Editing a minibinder against peptidase S1

The target was peptidase S1 from Alphaproteobacteria.

Target sequence: MQFLTRMSAAIVLMAAMLGWTAQDVQAQSCPGTNNPTVFGSYSLNAGFVPDPYVRNLTAGGRVNLANCRPFVGRGYVVTRPDFRLFYNRNPHTGGTSPTGQLSFVLEARSNVDTVLLINAPDGSWHYNDDFPGIGTNSAITFFQPLTGQYDIWTGSYNRSSNNPATLYVTEYSLN

Starting binder sequence: MSKAFEEVYEEAKELVDSMSKEDLRELLEVAKEVQKGKMATSKNDSPSFEEGVKILHKLSGDSNYLNMYIELIEKRIAE

Predicted complex (target, then binder):
Amino acid sequence: MQFLTRMSAAIVLMAAMLGWTAQDVQAQSCPGTNNPTVFGSYSLNAGFVPDPYVRNLTAGGRVNLANCRPFVGRGYVVTRPDFRLFYNRNPHTGGTSPTGQLSFVLEARSNVDTVLLINAPDGSWHYNDDFPGIGTNSAITFFQPLTGQYDIWTGSYNRSSNNPATLYVTEYSLN
Amino acid sequence: MSKAFEEVYEEAKELVDSMSKEDLRELLEVAKEVQKGKMATSKNDSPSFEEGVKILHKLSGDSNYLNMYIELIEKRIAE
């Protein structure tokens, strides 16, 4: 029986592919708020001008969110926050939000499907990929935004890195 | 705020009682990452494990409640 003694080349190739994927997973950690940001930080008081606040950055990364808990959705980010916003809802200057809301919008400059991940001041995770849409925009709205630190990851739905993108922060409704 | 943590902790006691020891051991392993405000690195997607990780993160804002929860998990594993 000569059939059983022939190991297929596919079995060997599958072992090599598994070795590659295991190495990639081992090299990555999940998002964390104690890390420095990639694109810096900024402070905004309620009523800020100009509105929207605009930040150029990149979307994507090699961290697969499916391997992170709690599961928020699918997508790829870097470990470090891309940006950090300090928001003051009740500034001493007396500024007030026109709507009482705070929204984050991510727009890619290419045909990359974006995802947006935010850790809010209370430690809660917020995610949007605008799924099942094909759009390049992702958005998260806080209807009762807390004063404090917002850590922001700008990602891609499919594995991709360094995609030019723009983050918009606004107190006007997205309607 | 201690009221919000107390409510989360009471819900956590019920969850721990319902979880498998295998899931509780994994939850204990990821607790260090969650204590630092990190998402846990895990492929375990069981509903009770997911909720356990969410509770760890919510309680990480108060070291006393977080430590009490971790001790509860350890106690249950040892039973």

All structures and effects described here were computed, and none was measured.

M39W, when placed in the starting design, which was the first baseline, shifted predicted binding unfavorably. The binder's loop residue M39 had formed a backbone hydrogen bond with target P31 and nestled among P31, C68, R69, V72, L117 and W125. With tryptophan, the binder could not be placed reliably, suggesting that this pocket suited a flexible chain better than a bulky ring.

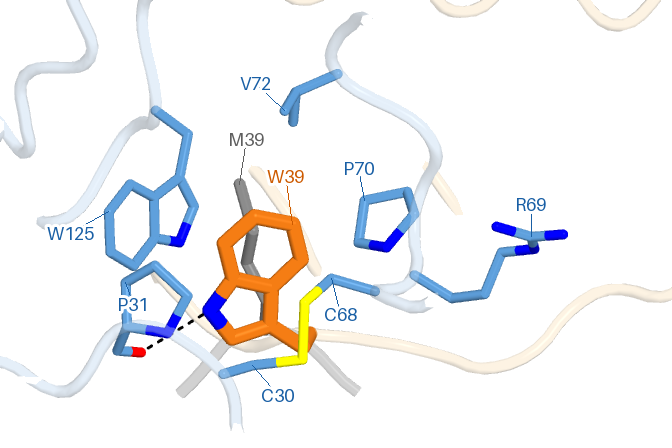
M39W near target P31, R69 and W125, with the old side chain gray, the new one orange and target residues blue. Dashes in these pictures mark polar contacts in a single prediction; the description keeps to bonds found in a majority of the models.

Computed for F49A: weaker binding to the target. F49, in the binder's third helix, had only grazed target R69, yet the variant had no dependable binding mode. The ring may have supported the binder's own fold.

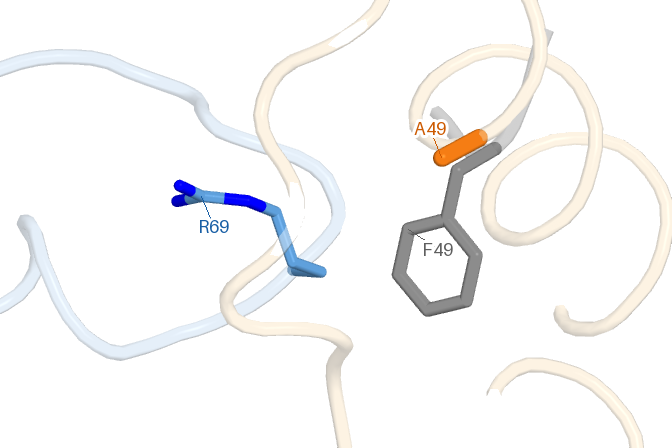
F49A beside target R69, overlaid on the baseline pose.

The edit E50I loosened the binder's predicted hold. E50, also in the third helix, had formed a salt bridge with target R69. Isoleucine could offer no such charge pairing, which may have contributed, and the modelled complex became uncertain.

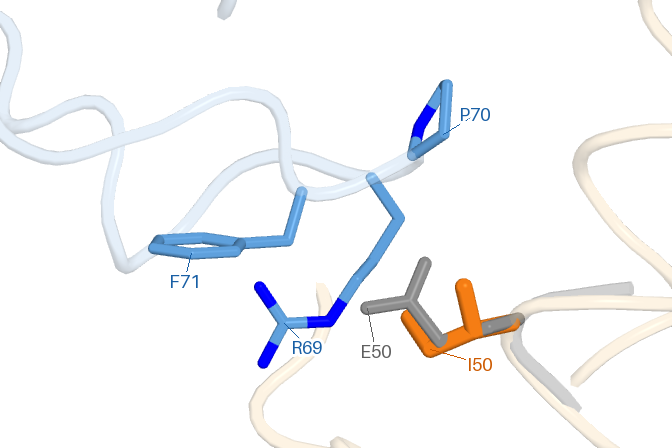
E50I overlaid on the baseline pose, with target R69, P70 and F71.

The thing to know about V34I/A40E/T41E is that it weakened the predicted interaction. In the binder, V34 of the second helix had made no lasting contact, while loop residue A40 had bonded backbone to backbone with target R69, and T41 had brushed target S29, C30 and N67. No clear arrangement emerged, and no single edit could be blamed.

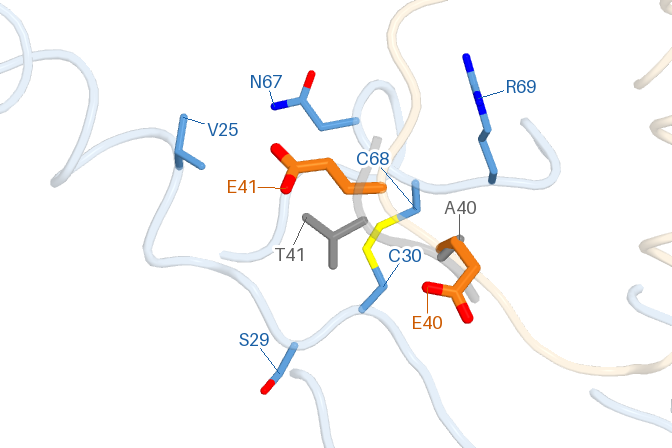
A40E and T41E near target S29, C30, N67 and R69.

The outcome of A40D was a loss of predicted binding. Aspartate could in principle have kept the backbone bond to target R69, but the binder's placement became doubtful. Added bulk or charge may have disturbed this closely fitted loop.

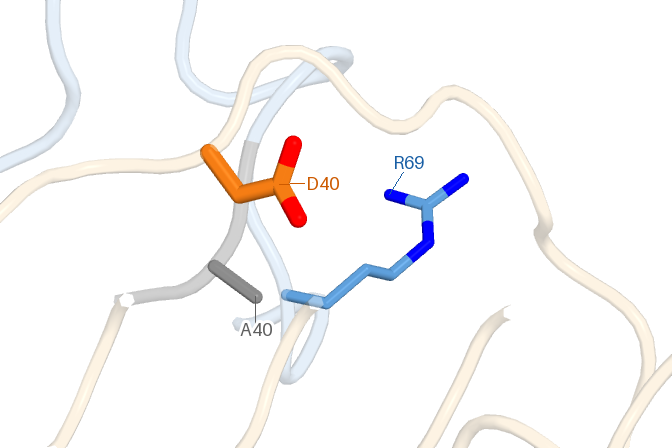
A40D beside target R69, overlaid on the baseline pose.

E33A, when placed in the still unedited baseline, shifted predicted binding very favorably and was carried forward. Neither glutamate nor alanine at this position in the binder's second helix touched the target consistently, so direct contacts did not explain the gain. Alanine favors helices and may have steadied the fold.

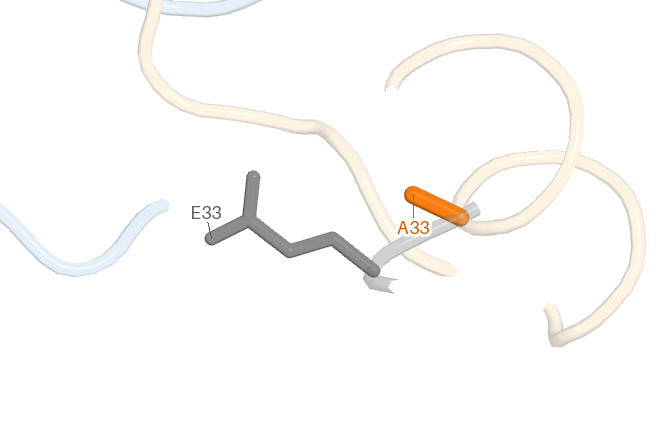
E33A, with no target residue close enough to be drawn.

Computed for H57Q: weaker binding than the new baseline. H57, in the binder's third helix, had rested against target P70. Glutamine kept that contact and added a hydrogen bond to the P70 backbone, so a flat ring may have mattered more here than the extra bond.

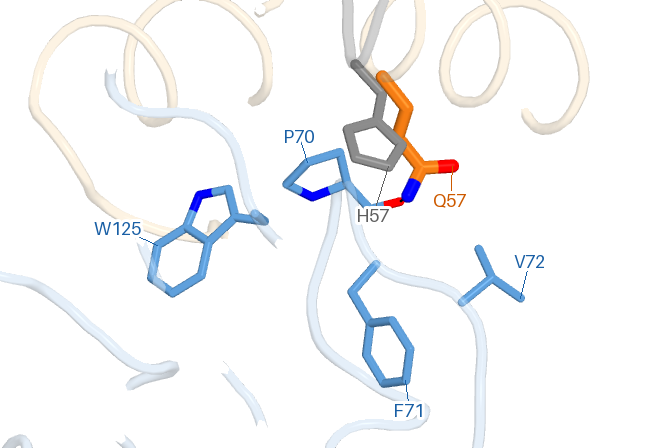
H57Q with target P70, F71, V72 and W125.

With G37I/A40I/E50Q, the binder's modelled hold became far looser, and no trustworthy complex remained. Binder loop residues G37 and A40 had made backbone hydrogen bonds to target T33 and R69, respectively, and E50 had supplied its salt bridge. Branched isoleucines may have distorted the loop while glutamine removed a charge, but these effects could not be separated.

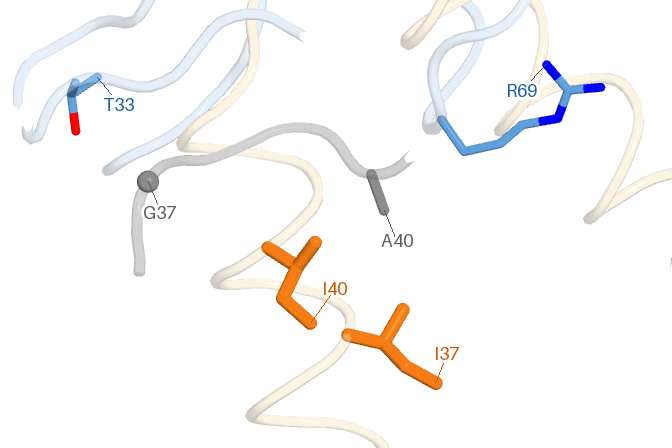
G37I and A40I overlaid on the baseline pose, with target T33 and R69.

The main point about M39P is that it greatly weakened the predicted interaction, leaving the binding geometry unresolved. Proline lacks an amide hydrogen, restricts the backbone and has little reach toward target L117 and W125. Together with the tryptophan variant, this suggested a pocket suited to methionine's length and flexibility.

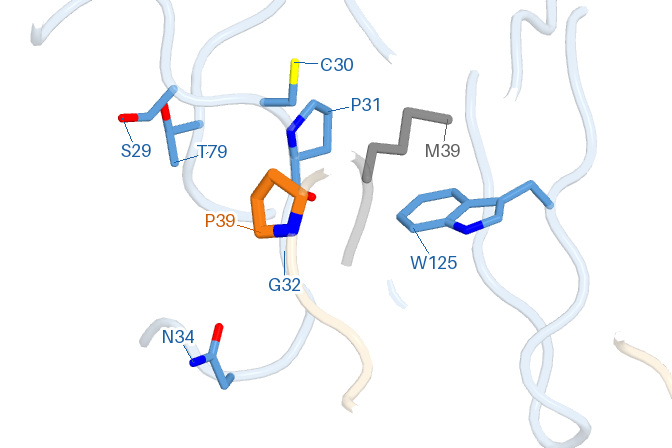
M39P overlaid on the baseline pose, near target C30, P31, G32 and W125.

The outcome of V53Y/S60Q/G61R was a large loss of predicted binding. In the binder's third helix, V53 had lain against target R69 and P70, while S60 and the following loop residue G61 had skimmed the target around D122 and S124. All three replacements were larger, so crowding at any of them might explain why no convincing fit appeared.

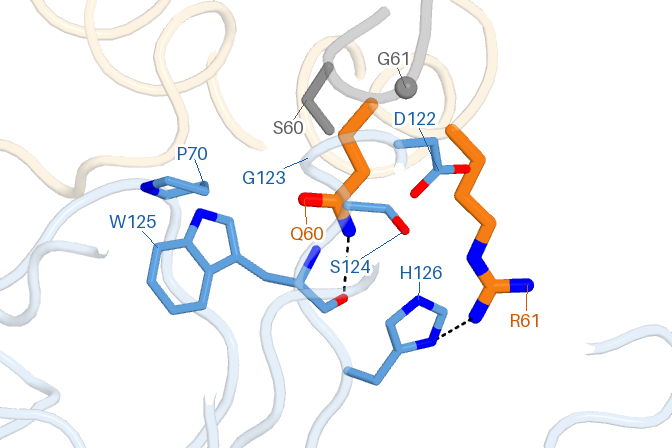
G61R and S60Q near target D122, G123, S124 and W125.

V30E/K36L/N44D, when placed in the baseline, shifted predicted binding very unfavorably. In the binder's second helix, V30 had leaned on target R69 and K36 had scarcely reached target T33; the backbone of binder loop residue N44 had bonded to R69. The variant had no settled position, so adding acids near that arginine was evidently no guarantee of attraction.

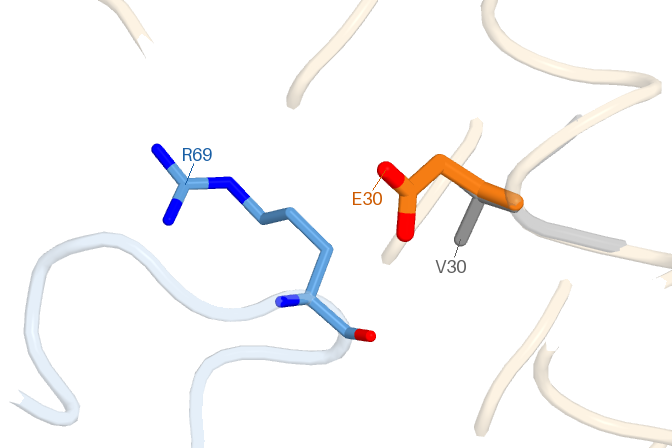
V30E beside target R69, overlaid on the baseline pose.

Computed for A40W: much weaker binding, with no reliable placement. Binder A40 had held target R69 through its backbone. Since both an acid and an aromatic ring had now fared poorly as lone edits here, alanine's small size was probably what suited the site.

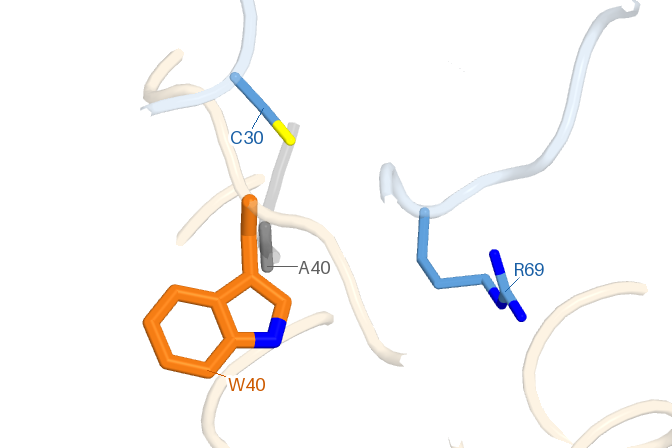
A40W overlaid on the baseline pose, with target C30 and R69.

The edit G61N made the predicted hold far looser and the complex ill defined. The binder's G61 had made only glancing contact with target D122 and S124, too little to explain the loss. Glycine often ends a helix with backbone angles that are harder for other residues, and it may have done so here.

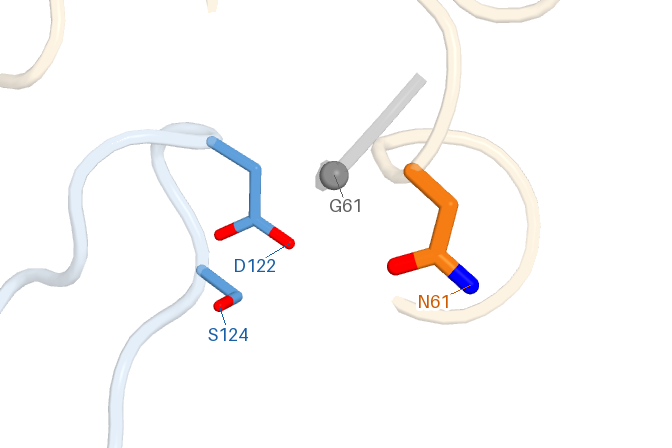
G61N overlaid on the baseline pose, with target D122 and S124.

The thing to know about N44D alone is that it greatly weakened the modelled interaction. The backbone hydrogen bond from binder N44 to target R69 disappeared. Target N67 also lost its backbone bond with binder S42 and its packing with binder K43, suggesting that aspartate had displaced this whole stretch of loop.

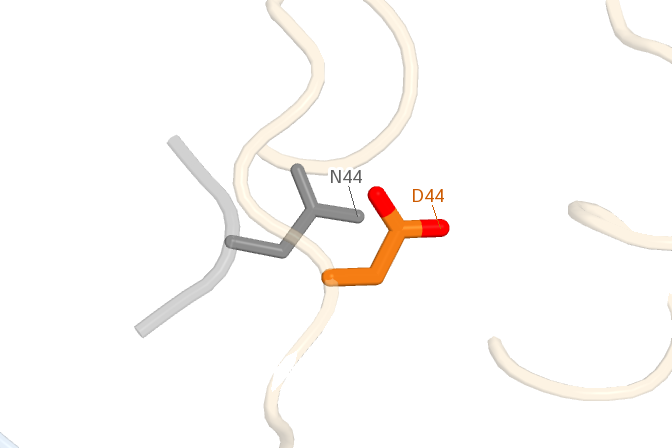
N44D, with no target residue near enough to be shown.

The outcome of T41V/D45E/E50V was a gain in predicted binding, and all three edits joined E33A in the baseline. In the binder's loop, V41 traded threonine's hydrogen bond to the target Q28 backbone for packing against Q28 and C30. Binder E45 just reached target R69, where the shorter aspartate had made no regular contact, and binder S42 now also pressed against that arginine.

Binder V50 gave up the salt bridge and had no stable target contact. Given the earlier loss with E50I, either the accompanying edits compensated or valine was better tolerated than isoleucine; no edit could take the credit alone.

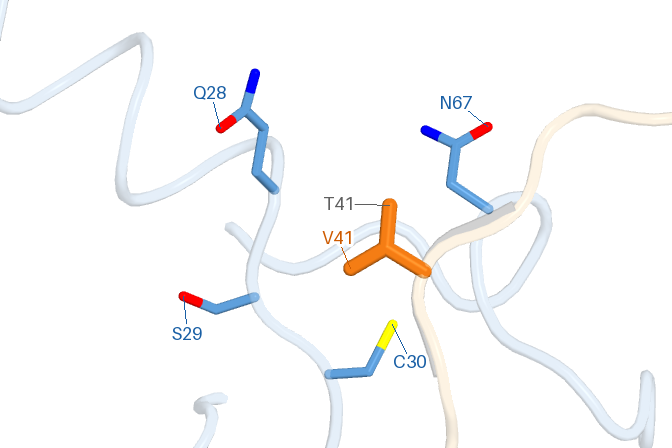
T41V with target Q28, S29, C30 and N67.

V34S/K38R/S60F, when placed in this baseline, shifted predicted binding unfavorably. Binder V34 by now sat against target P70, which serine hardly reached. In the binder's loop, R38 kept lysine's contact with target G32. Binder F60 gained packing against target G123, S124 and W125, but binder V53 lost its contact with target R69. The lost packing may have outweighed the new, although the edits were not tested separately.

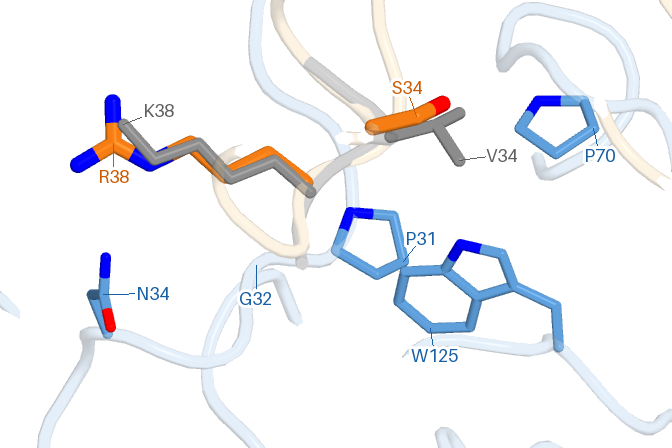
K38R and V34S near target P31, G32, N34 and P70.

Computed for H57F: tighter binding, and the edit was kept. In the baseline, binder H57 had touched target P70 and hydrogen bonded to the W125 backbone. Phenylalanine gave up that bond but lay against target P70, F71, W125 and H126. Binder V30 and V50 gained contacts with target P70 and V72, respectively, and binder S60 now bonded to the W125 backbone. Taken with H57Q, this suggested that a nonpolar ring best matched this ring-rich patch.

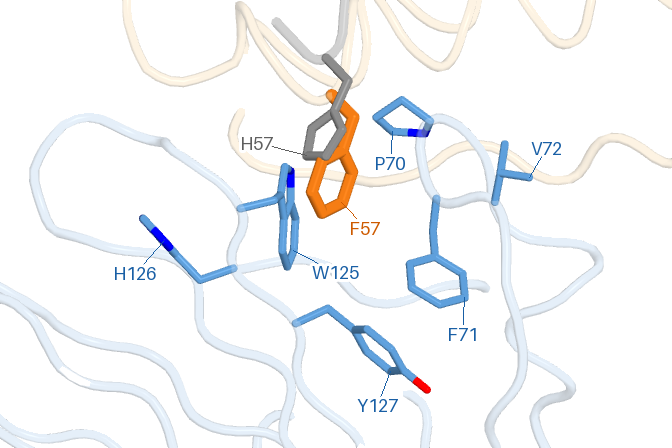
H57F with target P70, F71, W125 and H126.

The best design overall carried E33A/T41V/D45E/E50V/H57F. It had a confidently modelled interface and was predicted to bind far better than the start.

Final binder sequence: MSKAFEEVYEEAKELVDSMSKEDLRELLEVAKAVQKGKMAVSKNESPSFVEGVKILFKLSGDSNYLNMYIELIEKRIAE

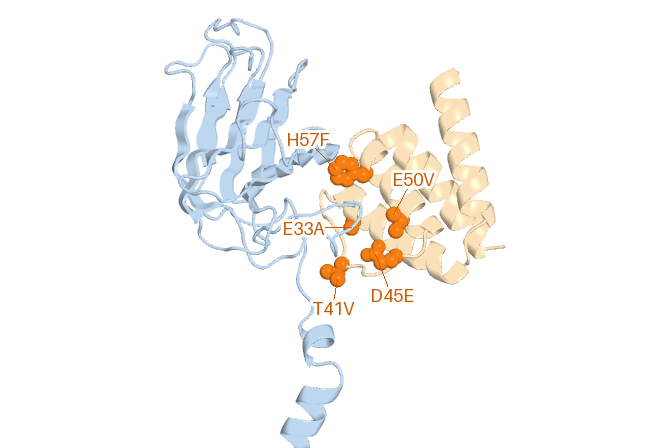
The final complex, with the target pale blue, the binder pale orange and side chains that differ from the start as orange spheres.

For this target, the predictions favored a binder loop, from G37 to N44, whose backbone bonded to target P31, T33, N67 and R69. Within it, they favored flexible methionine at 39 for the pocket lined by target L117 and W125, small alanine at 40 and neutral asparagine at 44. On the binder's helices, they favored phenylalanine at 57 and alanine at 33, with valines at 30, 34 and 53 surrounding target P70. Valines at 41 and 50 and glutamate at 45 were supported only as a set, in which binder E45 ultimately supplied the salt bridge to target R69.

The predictions argued against tryptophan or proline at binder position 39, larger residues at 40, aspartate at 44, glutamine at 57 and a lone swap to isoleucine at 50. They also favored keeping the binder's F49 and G61, however lightly those residues touched the target.